# Binder replacements against a bacterial DUF4242 domain-containing protein

The target is a bacterial DUF4242 domain-containing protein.

Target sequence: MANYVVERYLPGITPEQLVAAAGNAKRTTAEMTREGTPVRYLRSTFIPGEEKCFCLFEGLSADAVKAANERAQIPFERVVEATHVASEDLS

Starting minibinder: SETLAELMEKNGFTKADIKKLFRIARRRLREILKKQKGGDDSVNIDDYEVELFFDPKDSTFLALAVKDNGEAAATYINFYPGDANKPDQ

This is the structural model for those sequences.
């Protein structure tokens, strides 16, 4: 399993729609995992001034993450495999 | 779920590299947040959770800052192994 960042442009999205999309992503990925395609929605970072969202997933492949987003009908610009760098105490 | 140690070994980054990278990320994210808040010089990046995601395809890091009140910023940083040893120019 690897980490994937899904970059999205979401013009005009409301807070209610963001919550609903996150819930849908969580449900869809749980369903796909039960069906034998390991993929998990983790969290989102929404930047209101840019109407841009960065959504973090774990998944078997980029294709599995793309399929989850297509099944959930959540628009996206790109899926990028990315290694999370833990924010360890660097003081 | 790769650890920092595994990232360092696999991609040739040193601890000094990662330390410099976080310093750059925090500086740039603070400037973005400051701009979003009308140039507010009192913005303290320590009030935000800062995360990095590495794309090895083009040695790019996505840096995110997030606060629990909904404030967020993002930037991309190109950073290569050994950049901590290079002079700032």
């Amino acid at each position: 399993m690897a980490n994937y960042v899904v970059e999205r442009y979401l013009p005009g999205i409301t807070p209610e729609q963001l919550v609903a999309a996150a819930g849908n992503a969580k449900r869809t990925t749980a369903e796909m995992t039960r069906e034998g395609t390991p993929v998990r929605y983790l969290r989102s970072t929404f930047i209101p001034g840019e109407e841009k969202c960065f959504c973090l997933f774990e998944g078997l492949s980029a294709d599995a993450v793309k399929a989850a987003n297509e099944r959930a009908q959540i628009p996206f610009e790109r899926v990028v495999e990315a290694t999370h760098v833990a924010s360890e105490d660097l003081s | 779920s790769e650890t920092l140690a595994e990232l360092m070994e696999k991609n040739g980054f040193t601890k000094a590299d990662i330390k410099k990278l976080f310093r750059i990320a925090r500086r740039r994210l603070r400037e973005i947040l400051k701009k979003q808040k009308g140039g507010d010089d009192s913005v303290n990046i320590d009030d935000y959770e800062v995360e990095l995601f590495f794309d090895p395809k083009d040695s790019t890091f996505l840096a995110l800052a997030v606060k629990d009140n909904g404030e967020a910023a993002a930037t991309y940083i190109n950073f290569y192994p050994g950049d901590a040893n290079k002079p700032d120019q």

All structures and changes in binding described here are computed predictions, not measurements.

## Candidate 1

Problem: What does p.Leu52Phe/p.Ala73Leu, in the binder's first and third strands, do to the starting design?

Solution: It brings a large predicted loss. Binder Leu52 originally shares a backbone hydrogen bond with target Val85, while binder Ala73 grazes target Ile47. The candidate cannot be placed reliably on the target, so crowding by either larger side chain is only a possibility.

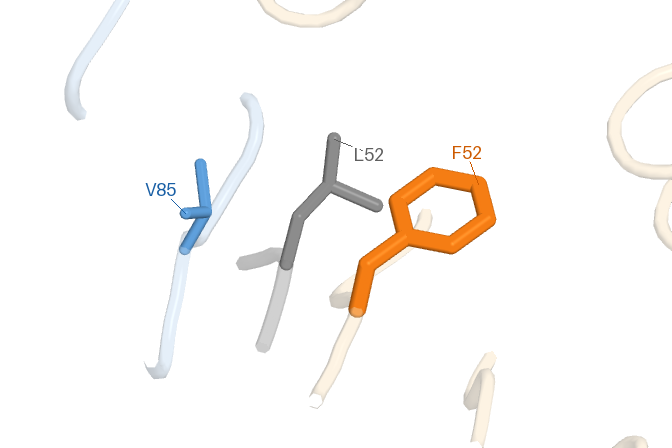
Binder p.Leu52Phe beside target Val85, with the old side chain gray, the new one orange and the target blue. These views use one predicted model apiece and draw its polar contacts as dashes; a bond that most other predictions lack is treated as absent in the text.

## Candidate 2

Problem: How does the starting design respond to p.Glu51Gln/p.Ala72Trp, in the same strands?

Solution: Predicted affinity is far lower, and no dependable complex emerges. Neutral glutamine cannot keep the salt bridge from binder Glu51 to target Arg43. Tryptophan adds considerable bulk where binder Ala72 skims target Thr45, Phe46 and Ile47. Either replacement could be responsible.

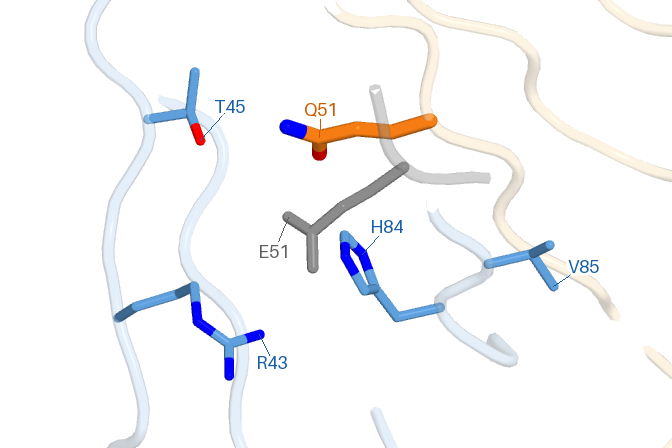
Binder p.Glu51Gln with target Arg43, Thr45, His84 and Val85.

## Candidate 3

Problem: What follows from p.Lys19Ile, in the binder's second helix?

Solution: This replacement alone causes a large predicted loss, so the starting design remains the running best. Binder Lys19 only brushes target Leu90, and the new binding arrangement is uncertain. A branched, uncharged side chain may suit this helix poorly, but so faint a contact does not explain the result.

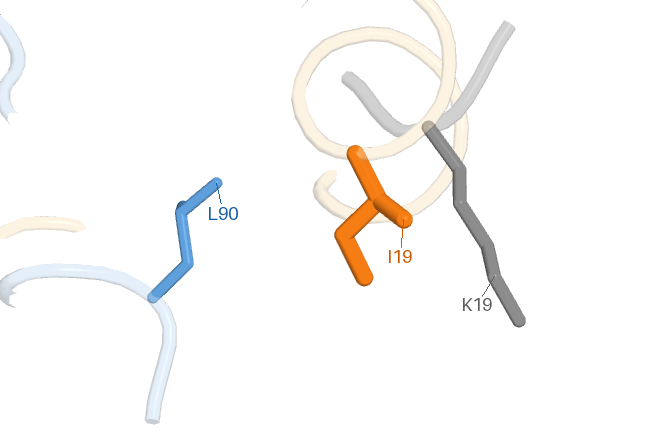
Binder p.Lys19Ile next to target Leu90.

## Candidate 4

Problem: How does p.Asn11Tyr, in the binder's first helix, fare?

Solution: It yields a predicted gain and becomes the running best. Neither asparagine nor tyrosine keeps a lasting contact with the target. Nearby, binder Glu6 gains a hydrogen bond to target Thr83, while binder Leu7 stops resting against that residue. The effect may therefore be indirect, through a shift in how the helix sits.

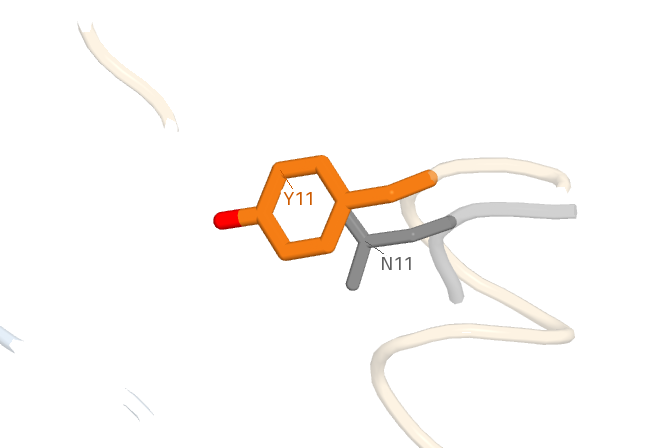
Binder p.Asn11Tyr, with no target residue near enough to draw.

## Candidate 5

Problem: With binder Tyr11 carried forward, what comes of p.Leu4Ile/p.Tyr76Trp, in the first helix and third strand?

Solution: Predicted affinity is about the same, and neither replacement is kept. Binder Ile4 retains leucine's packing against target Leu90 but not Asp89. Binder Trp76 exchanges tyrosine's hydrogen bond to target Glu7 for packing against target Phe54. Elsewhere, binder Leu52 settles against target Val85 and binder Glu6 loses its bond to target Thr83. These exchanges may roughly cancel.

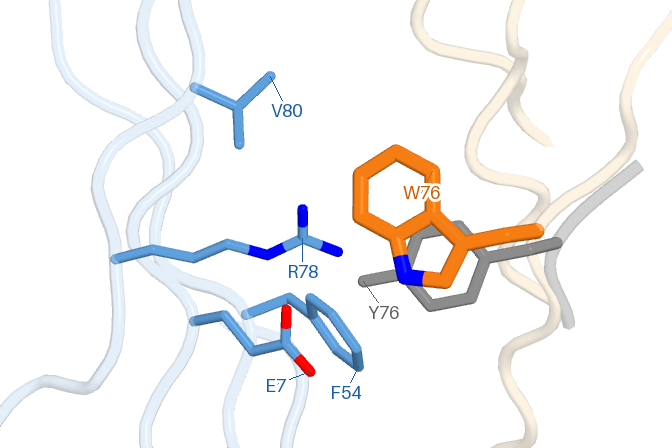
Binder p.Tyr76Trp among target Glu7, Phe54, Arg78 and Val80.

## Candidate 6

Problem: What happens with p.Phe53Met/p.Leu62Pro, in the binder's first and second strands?

Solution: The predicted loss is large, leaving no trustworthy model of the complex. In the running best, binder Phe53 nestles among target Val5, Leu56, Ala82 and His84, and binder Leu62 meets target Phe54. Methionine gives up the flat ring, while proline lacks a backbone hydrogen-bond donor and may distort the strand.

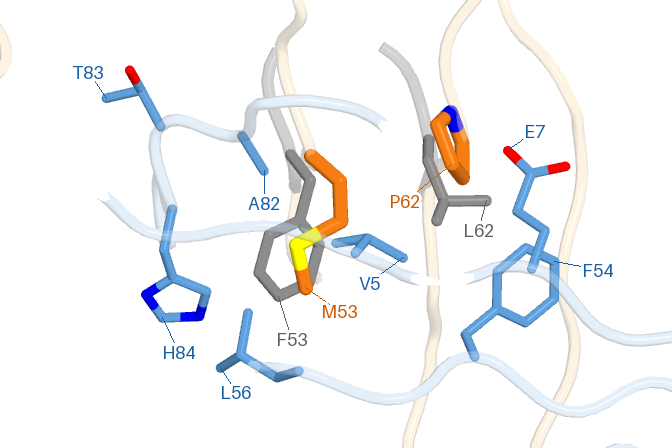
Binder p.Phe53Met/p.Leu62Pro facing target Val5, Phe54, Leu56, Ala82 and His84.

## Candidate 7

Problem: Where does p.Ala72Leu/p.Ala73Gly, in the binder's third strand, leave predicted affinity?

Solution: Far below that of the running best. Binder Leu72 now packs against target Thr45 and Phe46, and binder Gly73, like alanine, just reaches target Ile47. Other contacts appear too, although binder Glu51 loses a hydrogen bond to target His84. Added contacts are evidently not enough: glycine may loosen the strand, or leucine may displace it.

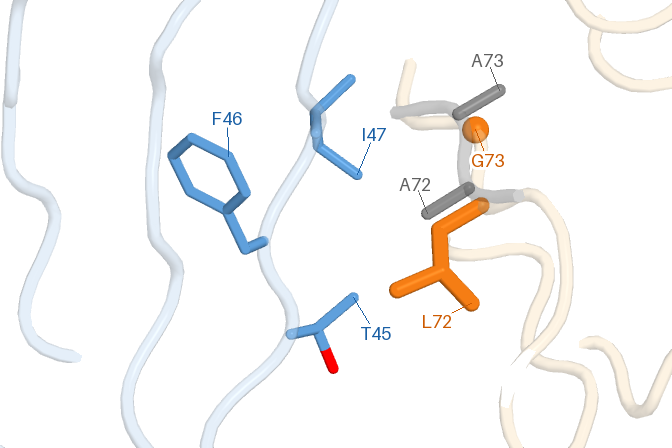
Binder p.Ala72Leu/p.Ala73Gly alongside target Thr45, Phe46 and Ile47.

## Candidate 8

Problem: What is the effect of p.Glu51Asp/p.Ala72Val, in the binder's first and third strands?

Solution: A large predicted loss results, with no reliable placement. In the running best, binder Glu51 pairs with target Arg43 and both hydrogen-bonds to and lies against target His84. Aspartate keeps the charge but may be too short to do the same. Alternatively, valine may crowd the target strand around Thr45, since every enlargement of binder Ala72 so far accompanies a predicted loss.

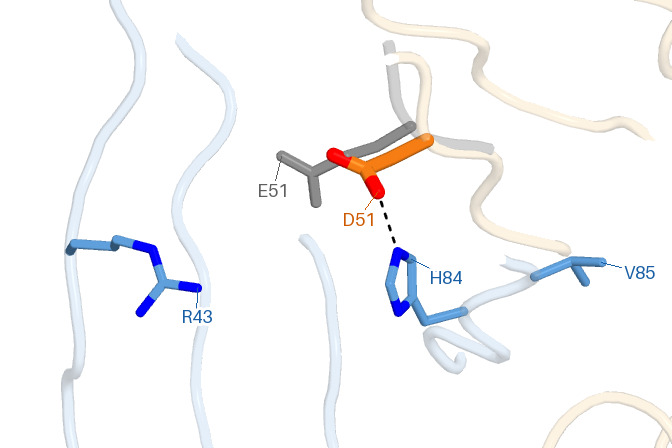
Binder p.Glu51Asp near target Arg43, His84 and Val85.

## Candidate 9

Problem: How does p.Phe53Met/p.Phe54Leu, in the binder's first strand, compare with the running best?

Solution: Its predicted affinity is lower. Binder Met53 reaches the same target residues as phenylalanine, and binder Leu54 preserves the backbone hydrogen bond with target Thr83. Elsewhere, binder Glu6 and Leu64 let go of target Thr83 and Thr45, respectively. The aromatic rings may fill space better, though their separate contributions are unknown.

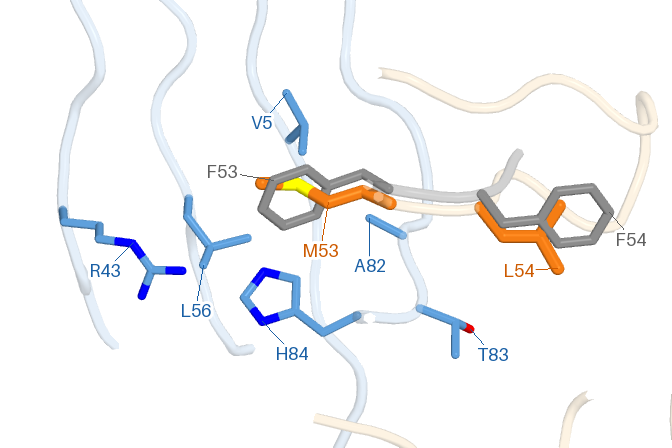
Binder p.Phe53Met/p.Phe54Leu with target Val5, Leu56, Ala82, Thr83 and His84.

## Candidate 10

Problem: What does p.Phe22Ile/p.Phe54Gln, in the binder's second helix and first strand, produce?

Solution: The outcome is a predicted loss. Binder Phe22 spans target Val85, Ala86, Ser87 and Leu90, whereas the smaller isoleucine covers only Ser87 and Leu90. Binder Gln54 keeps the backbone bond to target Thr83. Reduced hydrophobic packing plausibly outweighs new contacts elsewhere, including a salt bridge from binder Asp55 to target Arg78.

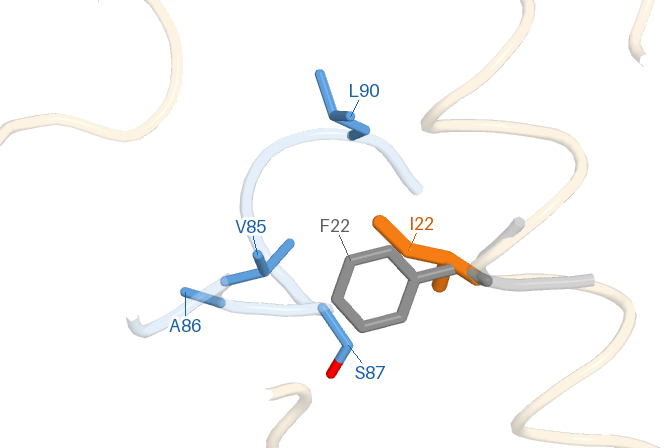
Binder p.Phe22Ile beside target Val85, Ala86, Ser87 and Leu90.

## Candidate 11

Problem: What should we expect from p.Thr3Ala/p.Met8Glu, both in the binder's first helix?

Solution: Predicted affinity is higher, making this the running best. Binder Thr3 lightly touches target Thr83 and His84, and alanine also grazes target Val85 and Asp89. Binder position 8 has no persistent target contact before or after. These contacts explain little, although alanine generally suits helices better than threonine and glutamate suits exposure to water.

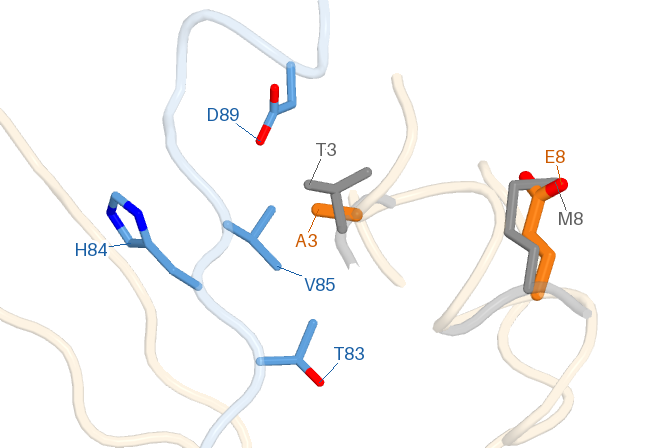
Binder p.Thr3Ala/p.Met8Glu with target Thr83, His84, Val85 and Asp89.

## Candidate 12

Problem: With binder Ala3 and Glu8 retained, how does p.Phe54Asn/p.Asp55Ala, in the first strand, perform?

Solution: It shows a predicted loss and is set aside. Binder Asn54 maintains the backbone bond to target Thr83, but binder Ala55 scarcely reaches target Val80, against which aspartate packs. The cost may come from that thinner contact or from exchanging a ring for asparagine, which generally favors strands less.

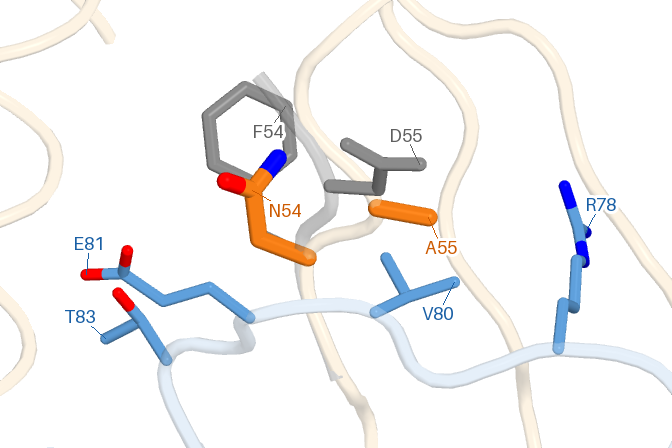
Binder p.Phe54Asn/p.Asp55Ala opposite target Arg78, Val80, Glu81 and Thr83.

## Candidate 13

Problem: What results from p.Asp58Glu/p.Phe61Trp, in a binder loop and the second strand?

Solution: A predicted gain makes this candidate the running best. Binder Glu58, like aspartate, only skirts target Arg78. Binder Trp61 just reaches target Val85, whereas phenylalanine has no consistent target contact. Binder Asp55 also gains a salt bridge to target Arg78. That pairing and the larger ring may help, but neither replacement can be credited alone.

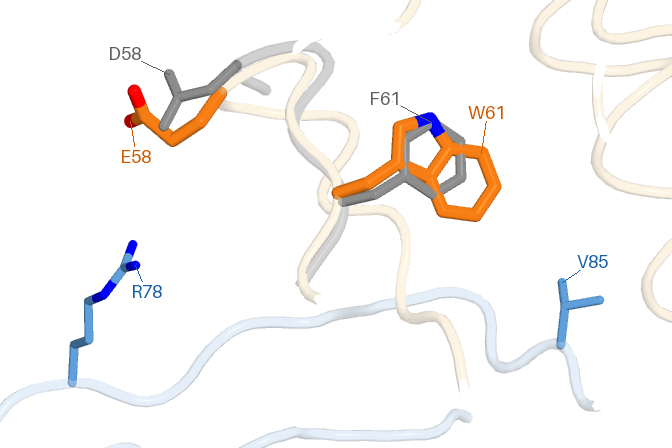
Binder p.Asp58Glu/p.Phe61Trp near target Arg78 and Val85.

## Candidate 14

Problem: With binder Glu58 and Trp61 in place, what does p.Ala74Leu/p.Tyr76Phe do in the third strand?

Solution: Predicted affinity falls steeply. Binder Leu74 sits against target Ile47 and Phe54, as alanine does. Binder Phe76, lacking the hydroxyl, loses the hydrogen bond to target Glu7 and holds no stable target contact. Candidate 5 tolerates losing that bond while gaining packing, so the cause here may be its uncompensated loss, leucine's bulk, or both.

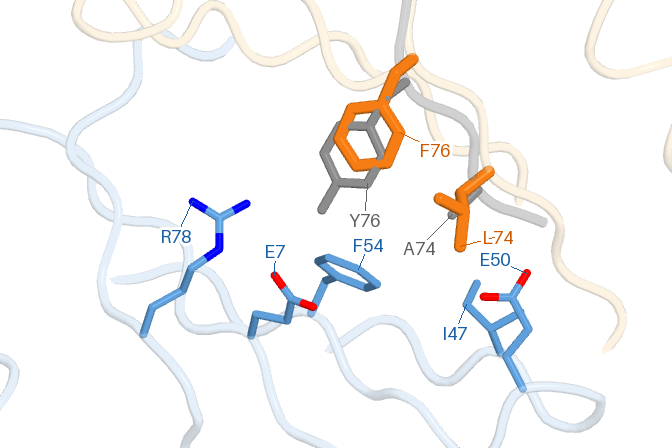
Binder p.Ala74Leu/p.Tyr76Phe among target Glu7, Ile47, Glu50, Phe54 and Arg78.

## Candidate 15

Problem: How does the running best take p.Leu52Gly/p.Tyr76Arg, in its first and third strands?

Solution: Predicted affinity is essentially unchanged, and the running best stands. Binder Gly52 keeps the backbone bond to target Val85. Binder Arg76 turns the hydrogen bond with target Glu7 into a salt bridge but brings positive charge near target Arg78. Repulsion, along with reduced packing against target Ser87, Asp89 and Leu90, may offset the attraction.

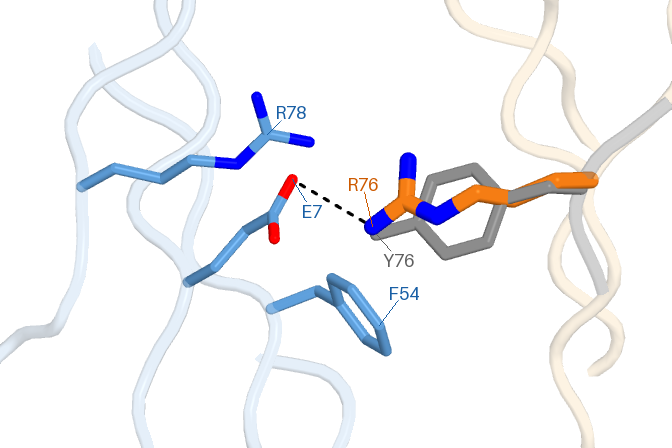
Binder p.Tyr76Arg with target Glu7, Phe54 and Arg78.

## Candidate 16

Problem: What comes of p.Phe54Tyr, in the binder's first strand?

Solution: Predicted affinity stays about level, so the replacement is not kept. Either residue bonds to target Thr83 through its backbone. Tyrosine preserves the aromatic ring, and its added hydroxyl appears to matter little.

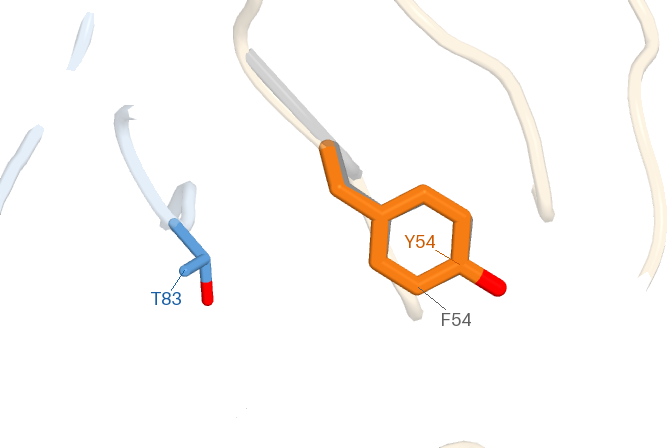
Binder p.Phe54Tyr beside target Thr83.

## What this target wants from a binder

Candidate 13 is the overall best, with far higher predicted affinity than the start and a confidently modelled interface. It carries p.Thr3Ala/p.Met8Glu/p.Asn11Tyr/p.Asp58Glu/p.Phe61Trp.

Final sequence: SEALAELEEKYGFTKADIKKLFRIARRRLREILKKQKGGDDSVNIDDYEVELFFDPKESTWLALAVKDNGEAAATYINFYPGDANKPDQ

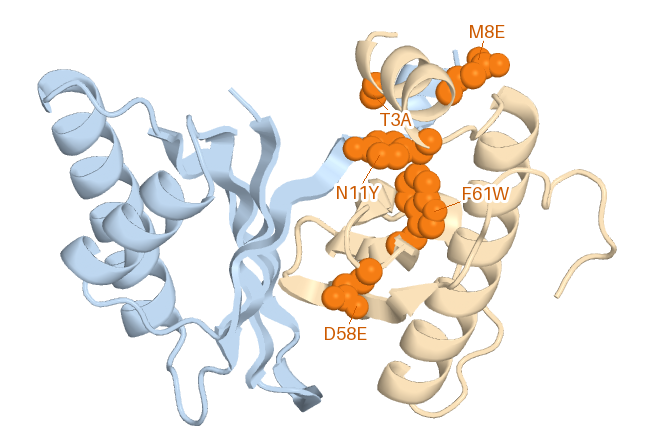
The whole final complex, with the target pale blue, the binder pale orange and side chains that differ from the start as orange spheres.

The predictions favor a binder strand whose backbone at positions 52 and 54 pairs with target Val85 and Thr83. Around it, they favor aromatic residues at binder positions 22, 53 and 54, with Phe22 covering target Val85 and Leu90 and Phe53 meeting target Val5, Leu56 and His84. Nonpolar binder Leu62, Leu64 and Ala74 gather around target Phe54.

The favored polar pairings join binder Glu51 to target Arg43 and His84, binder Asp55 to target Arg78, and binder Tyr76 to target Glu7. Tryptophan and arginine appear tolerable at binder position 76 in the combinations tried.

The predictions disfavor isoleucine at binder position 19. On the weaker evidence of paired replacements, they also disfavor enlarging binder alanines 72 to 74, shortening or neutralizing its Glu51, removing its rings at 22, 53 or 54, and placing proline at 62. The predicted gains all come from positions with little or no direct target contact, leaving the central interface residues in place.